The target is a SUF system NifU family Fe-S cluster assembly protein from a Chloroflexota bacterium.

Target sequence: MRSGIGHLDEVDRYIVEDHCRNPRNIDPISDYNAEANIDNPFCGDEVTVQLRMEDDRVSAICVHGSGCAITQASASMMGELVEGKRHSEVANSATIMRRMLTEGQEPDADDADAIGDAISLRDVSRFPIRIKCALLAWATLEDAIESLGG

Starting nanobody, numbered sequentially along the chain: QVQLVESGGGSVQAGGSLRLSCAASGSTSSLGQFGWFRQAPGKEREGVAALLREIGFTYYANSVKGRFTVSLDNAKNTVYLQMNSLKPEDTALYYCAASNLVSYRFLPESVYAYWGQGTQVTVSA

Computed backbone of the complex, before any changes:
């Protein structure tokens, strides 16, 4: 049961559910040059990221998330958002996500644009046990990108 | 299996109004989101407005907020773009697009499976 989304407003929940039913960026990519996987064995949530970084840009990304609806939706939202973006834009989006979820900080209009559909996760900050679900995909992405830096 | 046909374009002086229509036909039951896009000469195509079909949520580009309104007539399977207070900068070829997916924002163009042919809007100073 994915009861963690029952507290979201109607539009947020509708978008979260769509990302779960129709996950984005799940097709395998050829010639990825970075990857990472993070799983939580106690709750079963897991995210796998494979990406190709070219000219400081995420030129392709494949993301799989499993576990609660929030983990699945967050993985899908992250993959769609970061595809085609420069590393600096990705880092900015990750910072906005962490502030929104851990500090309860409502994004302004520009910050909302920088995180796209992930704005639908803004009320997750009220449920501490769910914050890690929403951030797992972003942590996995960070690990994948850091693997390129050596 | 979905066809989108725009109409209602034309020429108008600045400050005027136009209403664009996008008639959807075919297998429309799976569509989740409609979008209006525009492409001005020499510019990349940009999102203007989007509407989530099932729940009526709408999203607008900052450049058109307060001036444009997107709406849906479910009985006619027709999406409208009411454009008020038009400016010369609004001159563009306007496209209707649809996807099975939904978003708070414009979906990436590559995931809009269905596009209309475009209708020209010209706003003179």
């Amino acid at each position: 049961m994915r009861s963690g989304i029952g507290h979201l407003d109607e539009v947020d929940r509708y978008i979260v559910e769509d990302h779960c039913r129709n996950p984005r960026n799940i097709d395998p990519i050829s010639d990825y040059n970075a990857e990472a996987n993070i799983d939580n064995p106690f709750c079963g949530d897991e995210v796998t990221v494979q990406l190709r970084m070219e000219d400081d840009r995420v030129s392709a990304i494949c993301v799989h998330g499993s576990g609660c609806a929030i983990t699945q939706a967050s993985a899908s939202m992250m993959g769609e958002l970061v595809e085609g973006k420069r590393h600096s834009e990705v880092a900015n989006s990750a910072t906005i996500m962490r502030r929104m979820l851990t500090e309860g900080q409502e994004p302004d209009a520009d910050d909302a644009d920088a995180i796209g559909d992930a704005i639908s996760l803004r009320d997750v900050s009220r449920f501490p046990i769910r914050i890690k679900c929403a951030l797992l995909a972003w942590a996995t992405l960070e690990d994948a990108i850091e693997s390129l830096g050596g | 299996q979905v066809q989108l046909v725009e109409s209602g374009g034309g020429s108008v002086q600045a400050g005027g109004s136009l209403r664009l229509s996008c008639a959807a036909s075919g297998s429309t039951s799976s569509l989740g989101q409609f979008g209006w896009f525009r492409q001005a000469p020499g510019k990349e195509r940009e999102g203007v407005a989007a509407l989530l079909r099932e729940i009526g949520f709408t999203y607008y580009a900052n450049s058109v907020k307060g001036r444009f309104t997107v709406s849906l007539d479910n009985a006619k399977n027709t999406v409208y773009l009411q454009m008020n207070s038009l400016k010369p900068e609004d001159t563009a070829l306007y496209y209707c697009a649809a996807s099975n997916l939904v978003s708070y924002r414009f979906l990436p163009e590559s995931v809009y499976a269905y596009w209309g042919q475009g209708t020209q809007v010209t706003v003179s100073a």

Every structure and binding effect here is predicted by computation, and none comes from an experiment.

## Variant 1: Y104R+P108K

We begin with two substitutions in the binder's CDR3, Y104R+P108K. Tyr104 lies against the target's Val11, Asp12, Ile15, Ile119 and Ser120, and forms hydrogen bonds to Asp12 and, through its backbone, to Asp117. Pro108 only grazes the target's Glu80.

This variant is predicted to bind much more tightly than the start, so it becomes the running best. Arg104 keeps the backbone bond and the contacts with Val11, Ile15 and Ile119, and forms a salt bridge with Asp12, though it sits near the target's positive Arg122. Lys108 pairs with the target's Asp113. Matching these acidic residues plausibly helps, but we cannot divide the credit between the substitutions.

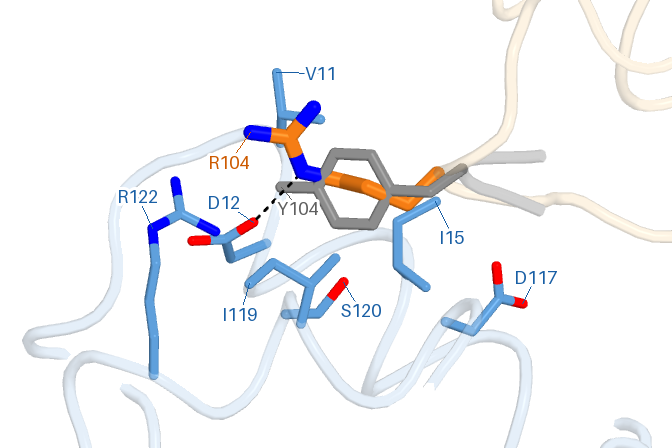
Y104R beside target Val11, Asp12, Ile15, Asp117 and Arg122, with the old side chain in gray, the new one in orange and target residues in blue. The close-ups each come from a single predicted structure, whose polar contacts are dashed; the text goes by what most predictions agree on, which may be fewer bonds.

## Variant 2: S103A

Next door in CDR3, S103A removes the hydroxyl from a serine that hydrogen-bonds to the target's Asp117.

Predicted binding is sharply reduced, and we keep the serine. Ala103 makes only glancing contact with the target's Ile15 and Asp117. A methyl group cannot donate a hydrogen bond, so the likely cost is leaving that carboxylate without a close partner.

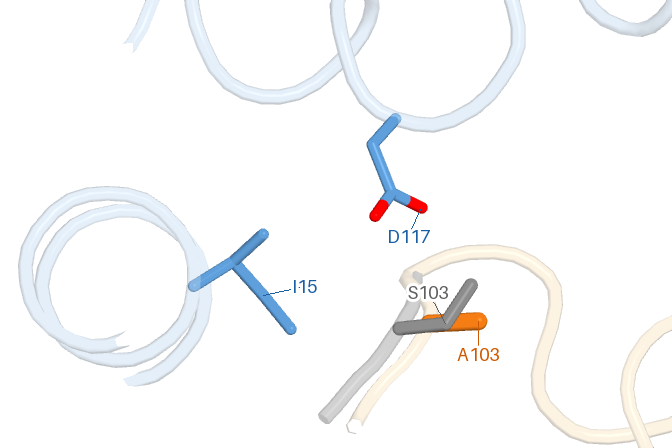
S103A with target Ile15 and Asp117.

## Variant 3: L52E

Now we move to CDR2, where Leu52 rests against Tyr14 on a target helix. L52E puts a negative charge there.

The variant is predicted to bind far more weakly than the running best and is set aside. It has no reliable docked arrangement, so we cannot read new contacts. Presumably a carboxylate, which is costly to take out of water, is a poor replacement for leucine against an aromatic ring.

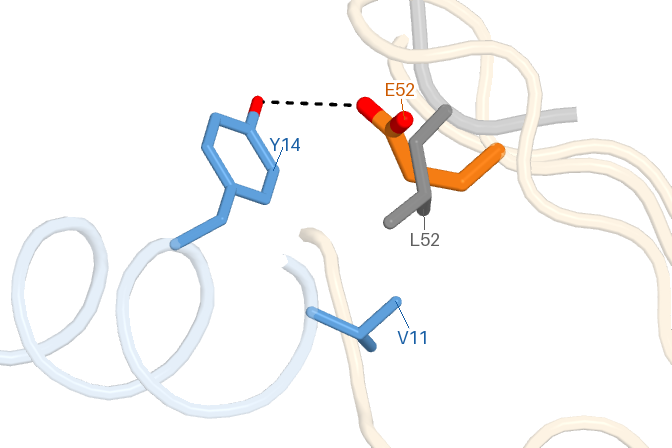
L52E with target Val11 and Tyr14.

## Variant 4: L52R

L52R tries the opposite charge on the same binder residue, again replacing the leucine that touches the target's Tyr14.

Here too, predicted binding is greatly reduced, and Leu52 stays. The complex cannot be placed with confidence. Arginine can stack on aromatic rings, but with both charges faring badly, the site seems to need leucine's nonpolar surface or its shape.

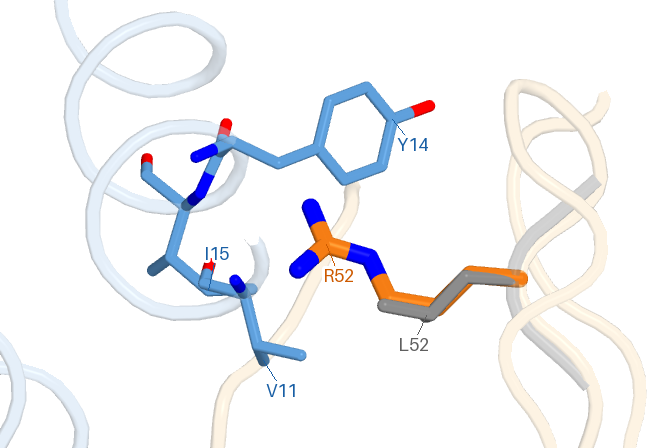
L52R laid onto the earlier design's pose, with target Val11, Tyr14 and Ile15.

## Variant 5: V102Y

Back in CDR3, V102Y enlarges a valine that contacts the target's Tyr14, Ile15 and Asp18. Its backbone hydrogen-bonds to the target's Asp18 and Arg24.

The tyrosine variant is predicted to bind more weakly and is not kept. Tyr102 retains all those contacts, but the binder's Leu52 loses touch with Tyr14. The larger ring may crowd this spot and disturb the neighboring CDR2 packing.

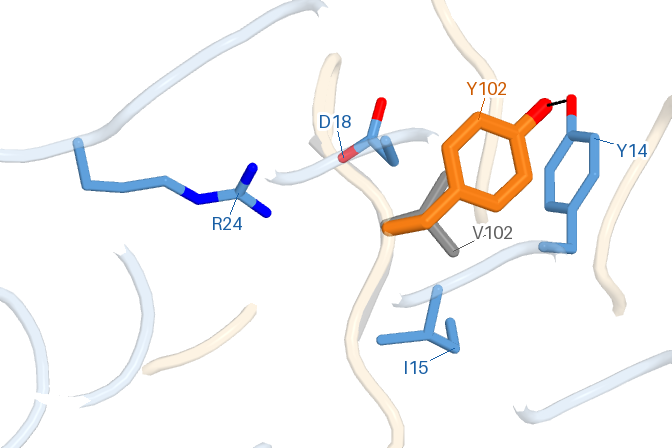
V102Y with target Tyr14, Ile15, Asp18 and Arg24.

## Variant 6: I55V+L101I

I55V+L101I makes a conservative substitution in each of two binder loops. Ile55 in CDR2 covers the target's Glu10, Val11 and Tyr14, while Leu101 in CDR3 meets Asn22 and Arg24 in a target loop.

Predicted binding is reduced, so neither goes forward. Val55 no longer reaches Val11, and Ile101 loses Asn22. Elsewhere, the binder's Glu54 loses a hydrogen bond to Tyr14, and its Val102 loses contact with Ile15. A shorter chain and a shifted branch probably loosen the fit, though either could be mainly responsible.

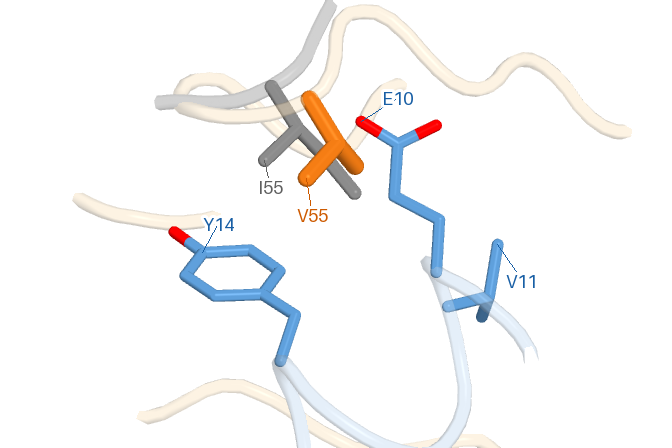
I55V with target Glu10, Val11 and Tyr14.

## Variant 7: L52Q

With L52Q, the CDR2 leucine against the target's Tyr14 becomes polar but uncharged.

This design is predicted to bind much more weakly, leaving the running best as it is. Once more, no dependable binding geometry emerges. Since a neutral amide also fares badly, charge alone cannot account for the earlier results, and lost hydrophobic packing is the likelier common cause.

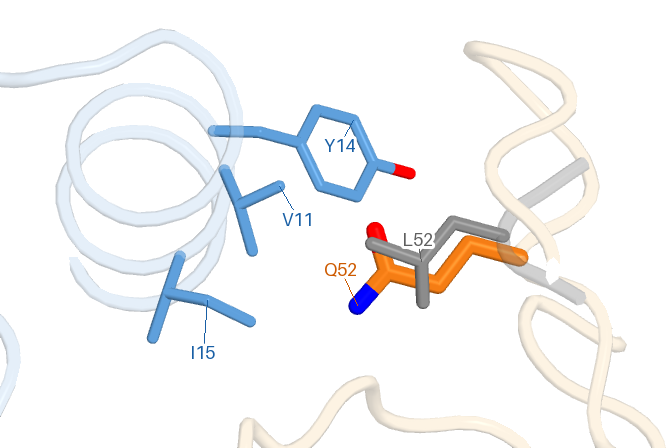
L52Q with target Val11, Tyr14 and Ile15.

## Variant 8: R104I

R104I revisits CDR3. The binder's Arg104 touches the target's Val11, Ile15 and Ile119 and forms a salt bridge with Asp12, while lying close to Arg122.

Predicted binding is improved, and this is our new running best. Ile104 nestles against the target's Ile15, Asp117, Ile119 and Ser120, keeping the backbone hydrogen bond to Asp117. The salt bridge is gone, but so is the repulsion from Arg122. A branched hydrocarbon between two target isoleucines appears to be worth more than a charge with mixed neighbors.

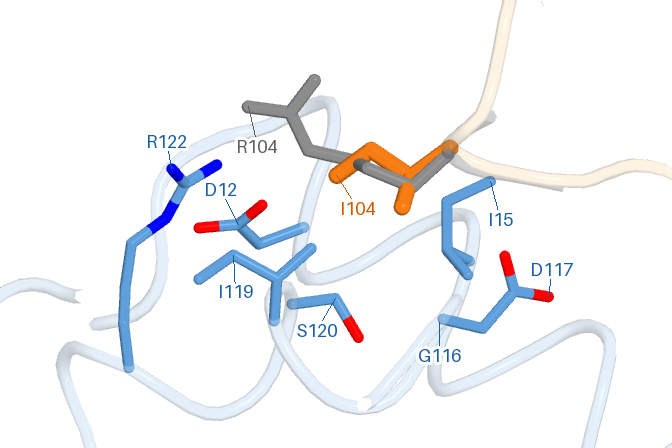
R104I with target Asp12, Ile15, Asp117, Ile119, Ser120 and Arg122.

## Variant 9: S103T+R105S

S103T+R105S changes the binder residues on either side of Ile104. Ser103 hydrogen-bonds to the target's Asp117, and Arg105 lies against Gly116 while forming a salt bridge with that same aspartate.

The pair is predicted to bind far more weakly and is dropped. Thr103 preserves the hydrogen bond, but Ser105 leaves Gly116 and scarcely reaches Asp117. The binder's Ile55 gains contact with Val11, while its Val102 loses Ile15 and its Ile104 loses Ser120. The extra methyl at 103 may shift the loop, or serine may be too short at 105; this variant cannot separate the two.

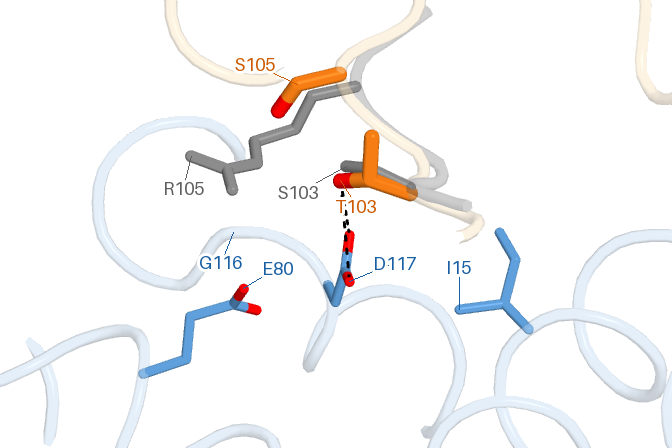
S103T+R105S with target Ile15, Glu80, Gly116 and Asp117.

## Variant 10: L52S

L52S places a small hydroxyl-bearing side chain where the binder's leucine meets the target's Tyr14.

Again predicted binding is heavily reduced, and we retain leucine. The modelled placement is too uncertain to give contacts. Small or large, charged or neutral, every polar replacement tried has fared badly, which points to a need for nonpolar bulk here.

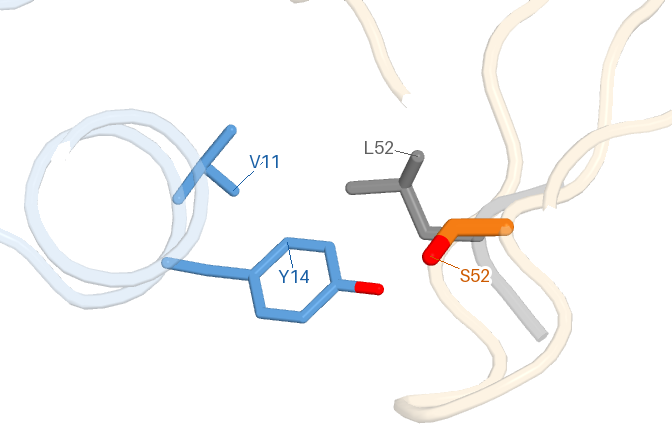
L52S with target Val11 and Tyr14.

## Variant 11: R105Q

R105Q acts alone on the CDR3 arginine that touches the target's Gly116 and pairs with Asp117.

With glutamine, the binder is predicted to bind more tightly, and it takes over as the running best. Gln105 holds the Gly116 contact without the salt bridge, so that charge pair is evidently dispensable. The contacts do not explain the gain, although an exposed salt bridge often barely repays the cost of shedding water and immobilizing a long side chain.

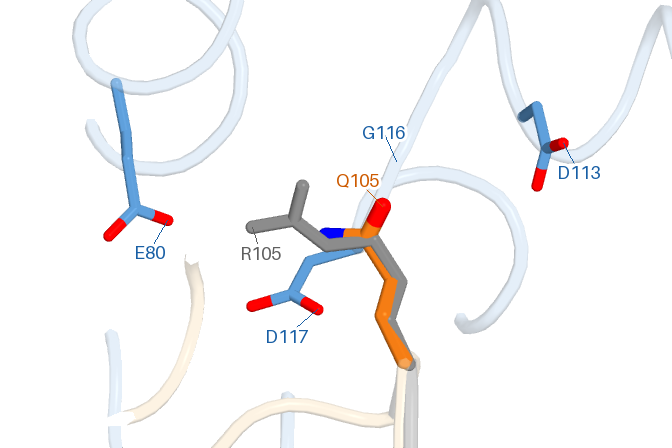
R105Q with target Glu80, Asp113, Gly116 and Asp117.

## Variant 12: V102A

V102A trims the CDR3 valine that sits against the target's Tyr14, Ile15 and Asp18. In the running best, its backbone hydrogen-bonds to Arg24 only.

Predicted binding is improved, and we carry alanine forward. Ala102 gives up Ile15 but still touches Tyr14 and Asp18, and its backbone now bonds to both Asp18 and Arg24. The gain comes even though the binder's Glu54 loses a salt bridge to Arg21 and its Ile104 loses contact with Val11. A smaller side chain may let the backbone settle more comfortably against the target.

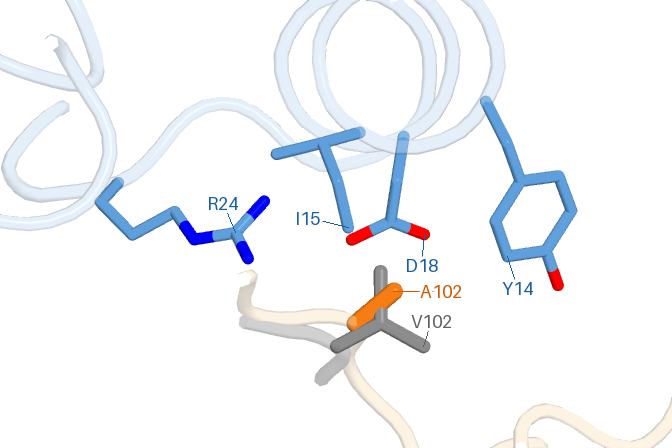
V102A with target Tyr14, Ile15, Asp18 and Arg24.

## Variant 13: A102G+S103A

A102G+S103A pares down two adjacent CDR3 residues. Ala102 touches the target's Tyr14 and Asp18, with backbone bonds to Asp18 and Arg24, and Ser103 bonds to Asp117.

This variant is predicted to bind much more weakly, and the running best stands. No trustworthy pose is found. S103A was already very costly alone and could explain the result. Glycine may add unhelpful flexibility, but we cannot tell its share.

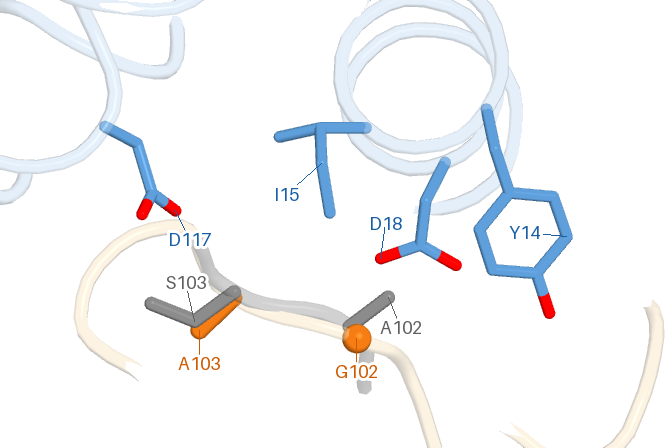
A102G+S103A laid onto the earlier design's pose, with target Tyr14, Ile15, Asp18 and Asp117.

## Variant 14: I55G

I55G removes the CDR2 side chain that spans the target's Glu10, Val11 and Tyr14.

Predicted binding is strongly reduced, so isoleucine remains. Gly55 makes no lasting contact with the target. The likely loss is hydrophobic cover for this stretch of helix, perhaps compounded by a floppier loop.

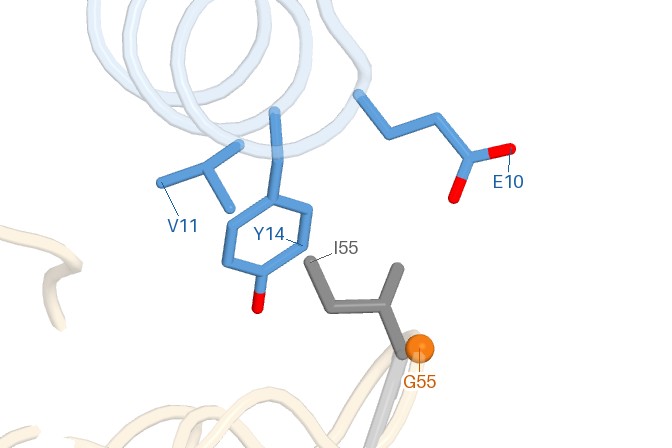
I55G with target Glu10, Val11 and Tyr14.

## Variant 15: A102Q

A102Q lengthens the binder's alanine, which touches the target's Tyr14 and Asp18 and bonds through its backbone to Asp18 and Arg24.

The glutamine variant is predicted to bind far more weakly, and we stay with alanine. Gln102 keeps the same partners, and the binder's Ile104 even regains Val11, so the contacts do not account for the drop. Taken with the tyrosine and valine results, it suggests that space here is tight.

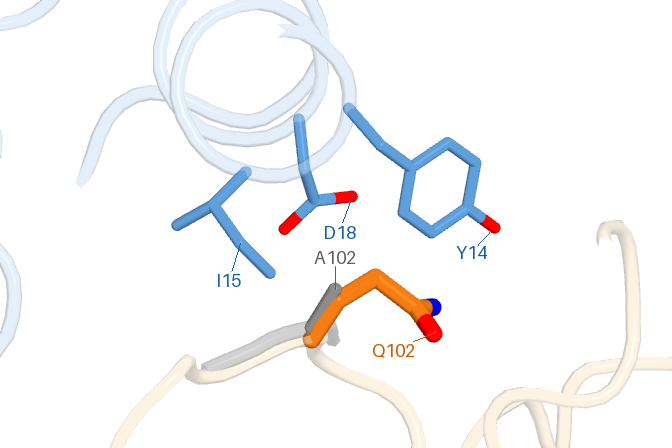
A102Q with target Tyr14, Ile15 and Asp18.

## Variant 16: G32L

In CDR1, G32L adds a hydrophobic side chain to a glycine that only brushes the target's Tyr14.

Predicted binding is essentially unchanged, and the substitution is not adopted. Leu32 skims the target's Tyr14, Asp18 and Asn22 without settling against any of them, probably burying too little surface to matter.

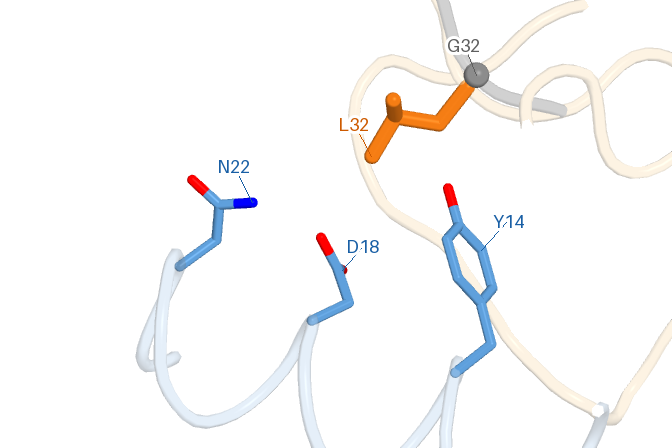
G32L with target Tyr14, Asp18 and Asn22.

## What the target wants

The best design overall is variant 12, which differs from the start by V102A+Y104I+R105Q+P108K. It is predicted to bind much more tightly than the starting nanobody, with a confidently modelled interface.

Its sequence is: QVQLVESGGGSVQAGGSLRLSCAASGSTSSLGQFGWFRQAPGKEREGVAALLREIGFTYYANSVKGRFTVSLDNAKNTVYLQMNSLKPEDTALYYCAASNLASIQFLKESVYAYWGQGTQVTVSA

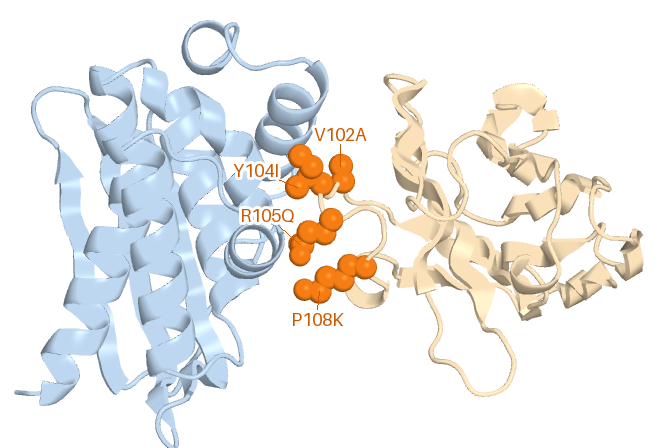
The whole final complex, with the target in pale blue, the binder in pale orange and side chains that differ from the start as orange spheres.

The predictions favor nonpolar cover from CDR2 for the target helix bearing Val11 and Tyr14. The binder's Leu52 and Ile55 supply it, alongside Glu54 and Phe57, which were never varied. Avoid polar or charged residues at 52, and keep a substantial side chain at 55.

In CDR3, the predictions favor a small residue at 102, with alanine the best tried and its backbone bonded to the target's Asp18 and Arg24; tyrosine and glutamine are to be avoided there. Position 103 wants serine's hydroxyl for Asp117, and 104 prefers isoleucine against Ile15 and Ile119 to a positive charge near Arg122. Neutral glutamine suits 105, beside Gly116, and Leu101 covers the target's Asn22 and Arg24. Lys108 is retained, but it was never tested alone and is not among the final interface contacts. Overall, the predictions for this target favor snug packing and a few well-placed hydrogen bonds over extra salt bridges or sheer bulk.